# Redesigning a minibinder for SdhE, one substitution at a time

The target is the FAD assembly factor SdhE from Paracoccaceae: MDSVFATGVAAAAPEASDRLKRLRLRCWRRGTREMDLILGPYADGPLGELDPDALDEFERLIEAEDQDLYRWVSAQAAPPPDLAPAVLRIRAHLGVG

The starting design is a 63-residue minibinder: SEEEEELAKLLRQFRIQTKIFLIVLKDYLENGEDDEEWRRRFEEFRREFEEFVREYRERAARF

Co-folded model of the target and the binder:
């Protein structure tokens, strides 16, 4: 019996792969070059290794406007407490703590 | 002590801001020379950094 390729067979991990691709695009296309340069390299590396809760945190973090994100990452303002771990991970990737 | 904590915060802010400025400066030097929009944005960013450095120097002088 010849095997038949069925259309509609679910692709493996379609939602997780698509989510990461969308997040990486959002990081590289922020609207300010400095934020692209902070978030983009992070999205290309550490982002894909985050556990689900940390990834959810990051997604909530990047809903903020660039002005707020920049102030938090640069330690000019305190981030909301529930987002502080995500900010610290970005600083760690920059090598600044 | 409270003075040590304040100085540590100040030094951390300086280190972070300087690192970010260098990342942006490097990109400007490599990719920005013929892009008027990027040039204008970089000049704004540079002025912000220069103001930060001035404030840093004043705050640091008190320790």
């Amino acid at each position: 019996m010849d095997s038949v390729f069925a259309t509609g067979v679910a692709a493996a991990a379609p939602e997780a792969s698509d989510r990461l691709k969308r997040l990486r695009l959002r990081c590289w296309r922020r609207g300010t070059r400095e934020m692209d340069l902070i978030l983009g390299p992070y999205a290309d590396g550490p982002l894909g290794e985050l556990d689900p809760d940390a990834l959810d945190e990051f997604e909530r973090l990047i809903e903020a406007e660039d002005q707020d994100l920049y102030r938090w990452v640069s330690a000019q303002a305190a981030p909301p407490p529930d987002l502080a771990p995500a900010v610290l991970r970005i600083r760690a990737h920059l090598g600044v703590g | 002590s409270e003075e040590e904590e304040e100085l540590a915060k100040l030094l951390r802010q300086f280190r972070i801001q300087t690192k970010i400025f260098l990342i942006v400066l490097k990109d400007y030097l490599e990719n920005g020379e013929d892009d008027e929009e990027w040039r204008r944005r970089f000049e704004e960013f540079r002025r912000e950094f220069e103001e930060f450095v001035r404030e840093y120097r004043e705050r640091a002088a008190r320790f």

The site combines a mostly helical stretch of the target that includes R33, E34, L37 and I38 with the region from Y70 to Q76 and the C-terminal residues R91, L94 and V96. The binder meets it mainly through its first helix, with some help from the second.

Every structure and outcome here is a computational prediction, and none has been measured. Each design makes one substitution in the template, meaning the best design so far, and is compared with it.

## I23A

The I23A design underperforms the template in silico. Binder I23, in the first helix, only grazes target L37 and L94, yet with alanine there the complex cannot be placed reliably. The isoleucine may shelter these leucines or support its own helix more than such light contact suggests, so it stays.

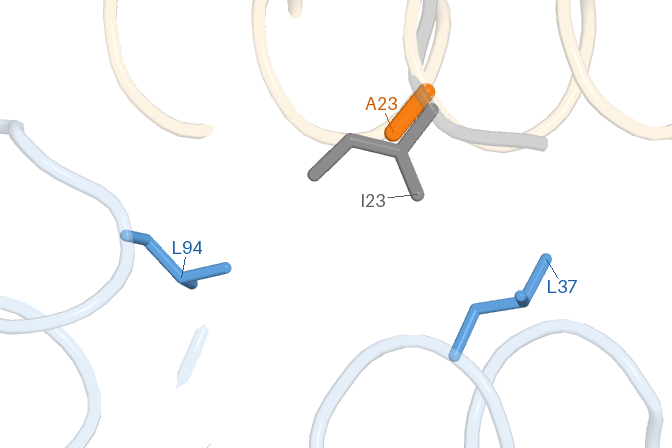
Binder I23A beside target L37 and L94, with the old side chain in gray, the new one in orange and target residues in blue. These views use one predicted model apiece and draw its polar contacts as dashes; some don't hold up in repeat predictions, and the text doesn't count them.

## I16L

I16L gives a better predicted binder. Isoleucine at this first-helix position rests against target S74 and V96. Leucine keeps both and also reaches target A75 and R91, while binder I20 gains contact with target L94. Leucine branches farther from the backbone, which probably lets it fill this patch more fully. The design becomes the template.

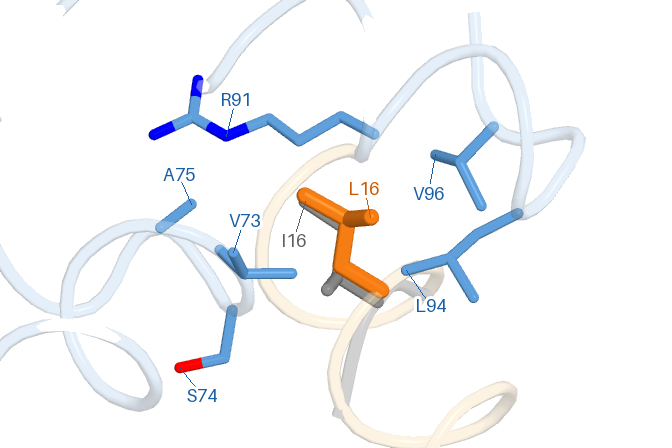
Binder I16L with target V73, S74, A75, R91, L94 and V96.

## D27Q

By the score, D27Q is far inferior. Binder D27, late in the first helix, forms a salt bridge with target R33 and leans on target L37. Glutamine is longer and neutral, and with it no dependable arrangement of the complex emerges. The charge pair may help anchor this end of the helix, and D27 is retained.

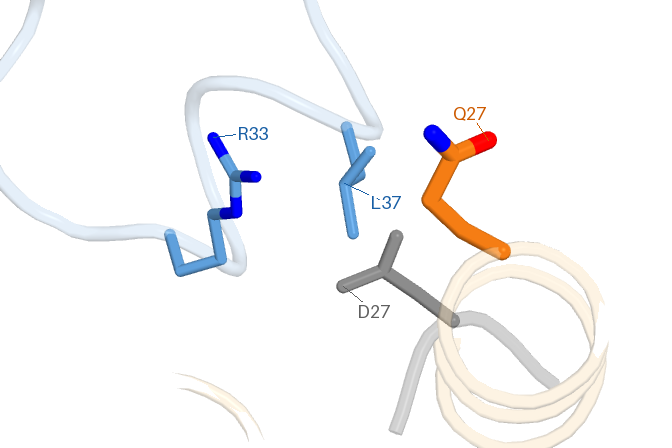
Binder D27Q with target R33 and L37.

## Q13L

The Q13L design is a poorer predicted binder. Both side chains touch target A75 from the first helix, but with leucine, binder Q17 loses target S74 and binder K19 loses target L94. A small shift of the helix could account for this. Q13 remains.

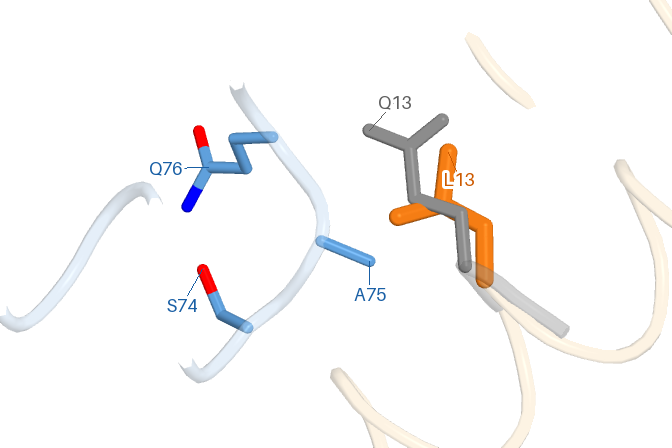
Binder Q13L with target S74, A75 and Q76.

## Q17Y

Q17Y underperforms by a wide margin in silico. One helical turn along, binder Q17 hydrogen-bonds to target Y70 and lies against target S74 and Q76. Tyrosine keeps only the Q76 contact. Its rigid ring may be too bulky to settle among these residues, and the template is unchanged.

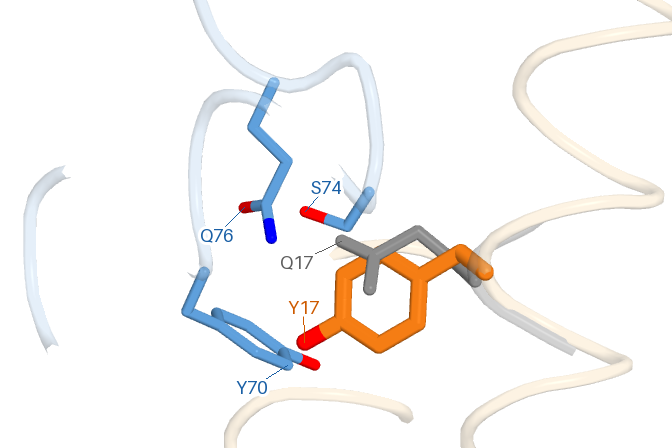
Binder Q17Y with target Y70, S74 and Q76.

## N31Q

N31Q is about level with the template by the score. At the end of the first helix, binder N31 just brushes target R33, and the longer glutamine forms a hydrogen bond with it. At the rim of an interface, such a bond competes with water and may be worth little. N31 is kept.

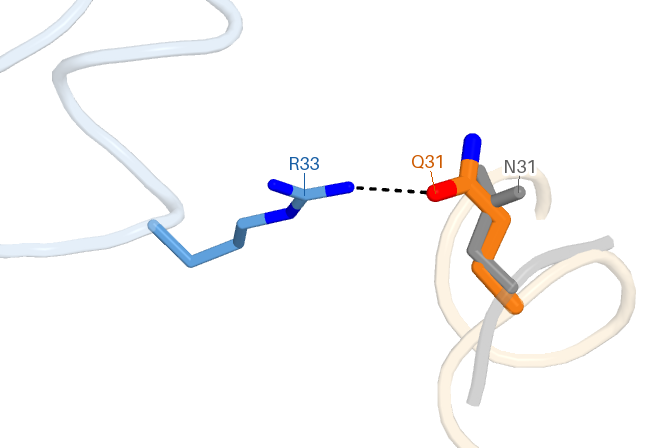
Binder N31Q with target R33.

## R15H

With R15H, predicted binding hardly changes. The first-helix arginine lies against target V96, whereas histidine only skims target G95. Target L94 also gains contact with binder L16 and loses it with binder K19. Arginine seems dispensable here, but histidine brings no advantage and is not adopted.

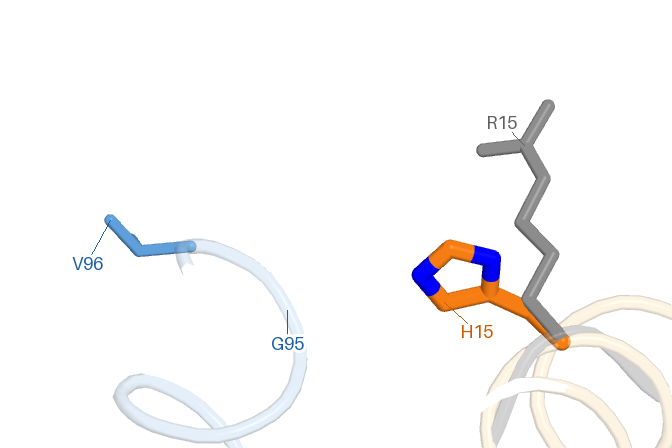
Binder R15H with target G95 and V96.

## K19M

The K19M design performs much like the template in silico. Binder K19 rests on target L94 from the first helix, and methionine makes only faint contact with it. Neither the charge nor this particular contact appears critical. The lysine stays.

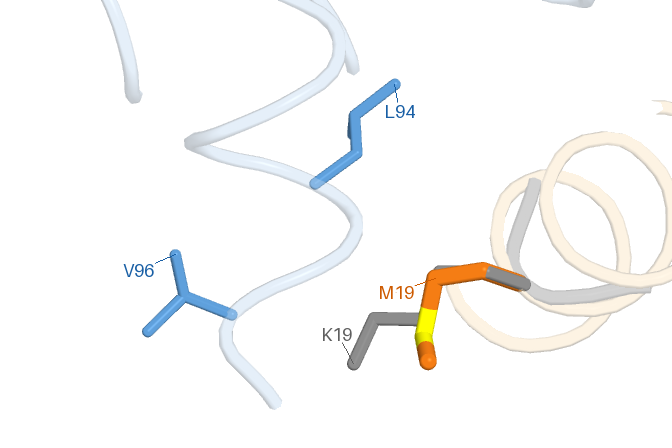
Binder K19M with target L94 and V96.

## Q17T

Q17T makes a far better predicted binder. Threonine gives up glutamine's hydrogen bond to target Y70 and its packing against target S74 and Q76, and hydrogen-bonds to Q76 instead. Binder F52 now reaches target Q76 as well. The shorter side chain plausibly leaves room for Q76 to settle against the binder. This is the new template, carrying L16 and T17.

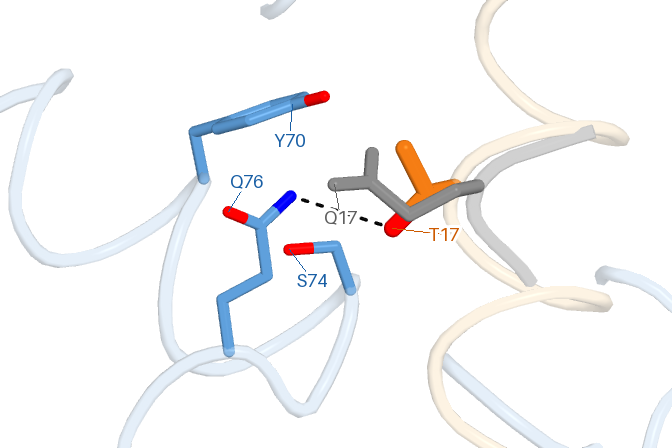
Binder Q17T with target Y70, S74 and Q76.

## T17H

In silico, T17H underperforms heavily. Histidine still hydrogen-bonds to target Q76 and adds packing against it and target S74, but binder Q13 and F52 both lose touch with Q76. Together with the glutamine and tyrosine results, this suggests that compactness matters more here than the hydrogen bond alone. T17 is retained.

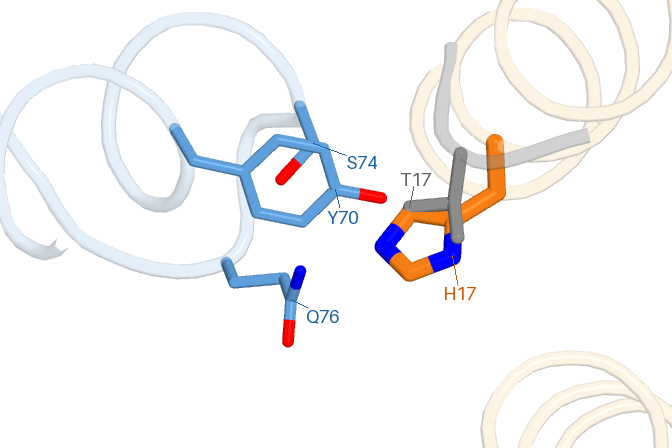
Binder T17H with target Y70, S74 and Q76.

## Q13L alongside T17

On the T17 template, Q13L is again inferior by the score. Leucine preserves contact with target A75 and Q76 but cannot make glutamine's hydrogen bond to the A75 backbone. Binder F52 loses target Q76, while binder K19 picks up target V96. That hydrogen bond was absent from the earlier template, so a broader preference for glutamine's shape or polarity better fits both results. Q13 stays.

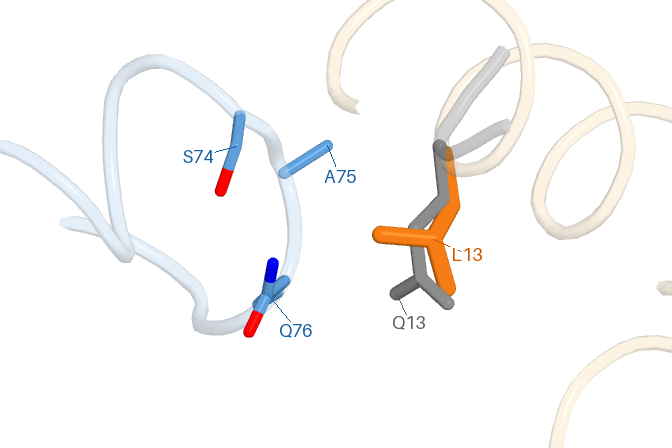
Binder Q13L with target S74, A75 and Q76.

## F45W

F45W yields a poorer predicted binder. From the second helix, binder F45 sits against target E34 and Y70, whereas tryptophan holds no consistent contact with the target. The larger ring may not fit the same space, and it is not carried forward.

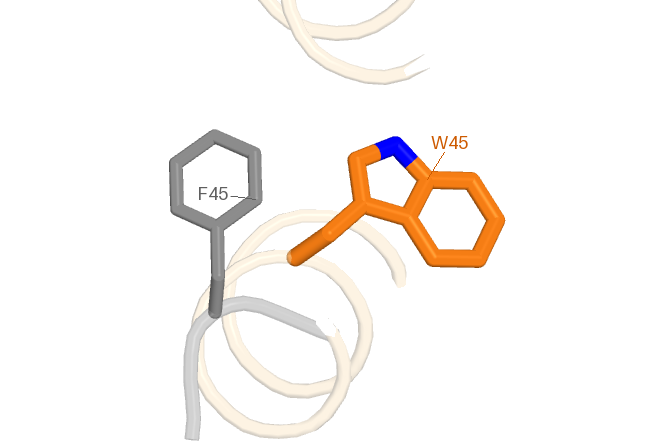
Binder F45W, with the old binder overlaid on the new pose and no target residue near enough to draw.

## K19Y

The K19Y design underperforms in silico. Tyrosine lies against target L94 just as lysine does, so the contacts do not explain the drop. The template keeps K19.

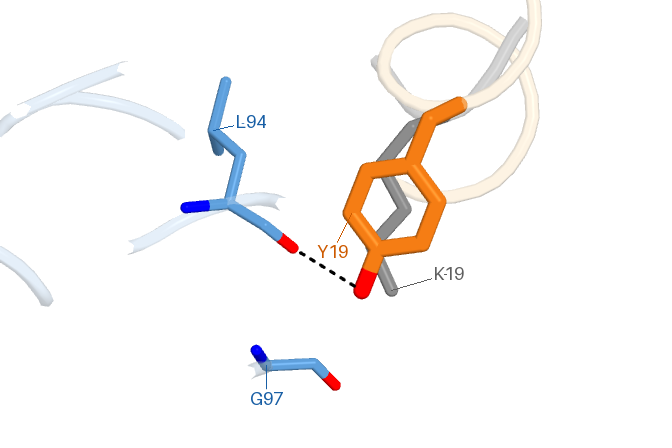
Binder K19Y with target L94 and G97.

## F45G

By the score, F45G is inferior to the template. Removing the ring removes its contacts with target E34 and Y70. Binder R41 also loses its salt bridge to target E34, binder I20 trades target L94 for E34, and binder K19 gains target V96. Glycine can weaken a helix, too. Since larger and smaller residues both fare worse, phenylalanine seems well sized, and it remains.

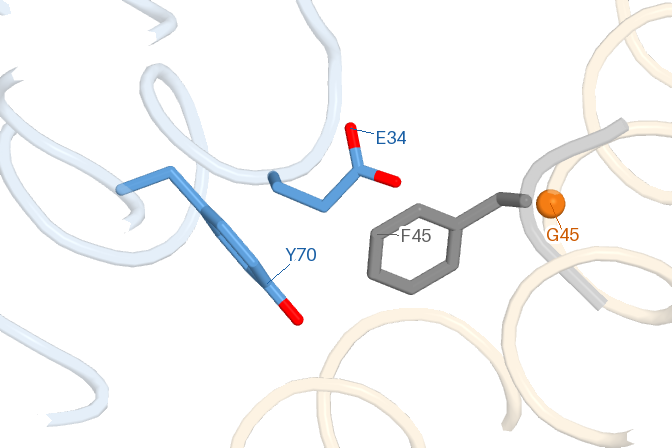
Binder F45G with target E34 and Y70.

## K19V

K19V neither raises nor lowers predicted binding appreciably. Like methionine, valine makes only marginal contact with target L94. The position seems to tolerate non-aromatic side chains of different lengths, and lysine is left in place.

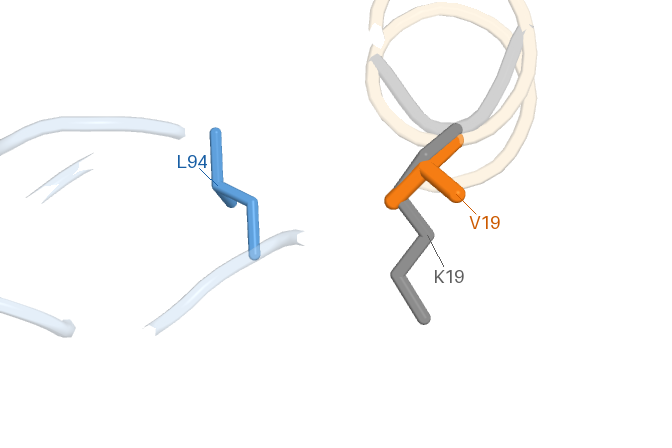
Binder K19V with target L94.

## D35L

D35L outperforms the template in silico. Neither residue has a lasting contact with the target from this spot early in the second helix, so the effect is probably indirect, perhaps a change in how the helices sit.

Binder I23 now rests against target L37, and binder E37 hydrogen-bonds to the backbone of target R33, while binder W38 leaves R33. Binder T17 exchanges its hydrogen bond to target Q76 for packing, and binder Q13 loses its bond to the target A75 backbone. The gain cannot be assigned to any one of these shifts. L35 is carried forward.

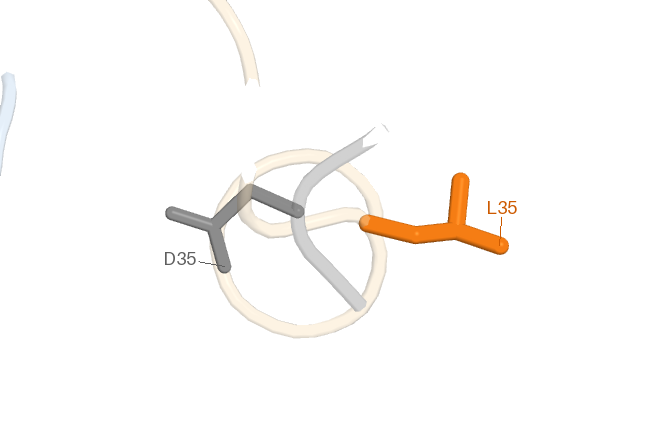
Binder D35L, with the old binder overlaid on the new pose and no target residue within drawing range.

## The resulting design

The best design combines I16L, Q17T and D35L: SEEEEELAKLLRQFRLTTKIFLIVLKDYLENGEDLEEWRRRFEEFRREFEEFVREYRERAARF

It is a far better predicted binder than the starting design, and its interface is modelled with confidence.

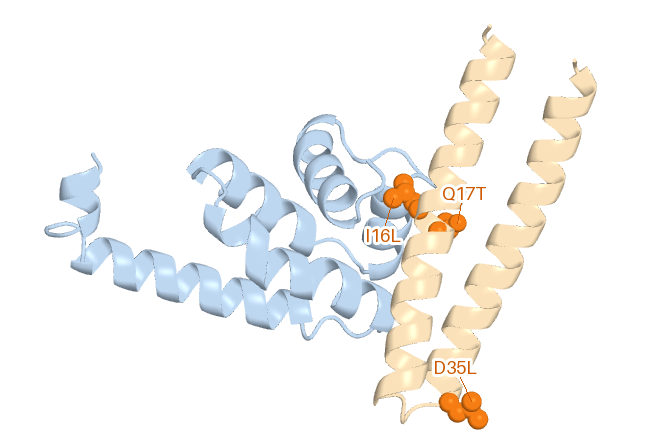
The whole final complex, with the target in pale blue, the binder in pale orange and the side chains that differ from the start as orange spheres.

## What SdhE wants from a binder

The predictions favor a nonpolar face on the binder's first helix. L16 covers target S74, R91 and V96, I20 meets target I38, Y70, S74 and L94, and I23 lies against target L37. Near target A75 and Q76, they favor glutamine at binder position 13 and a compact threonine at 17. Aspartate is preferred at 27, opposite target R33.

In the final model, the second helix adds polar contacts: binder R40 and R41 form salt bridges with target E34, and binder E48 hydrogen-bonds to target Y70 and Q76. These positions, like I20, were never varied. The predictions also favor L35 and F45, although neither is a steady contact in that model.

Binder positions 15, 19 and 31 allow some latitude. The predictions disfavor rings at 17, tyrosine at 19, leucine at 13, alanine at 23, glutamine at 27, and tryptophan or glycine at 45.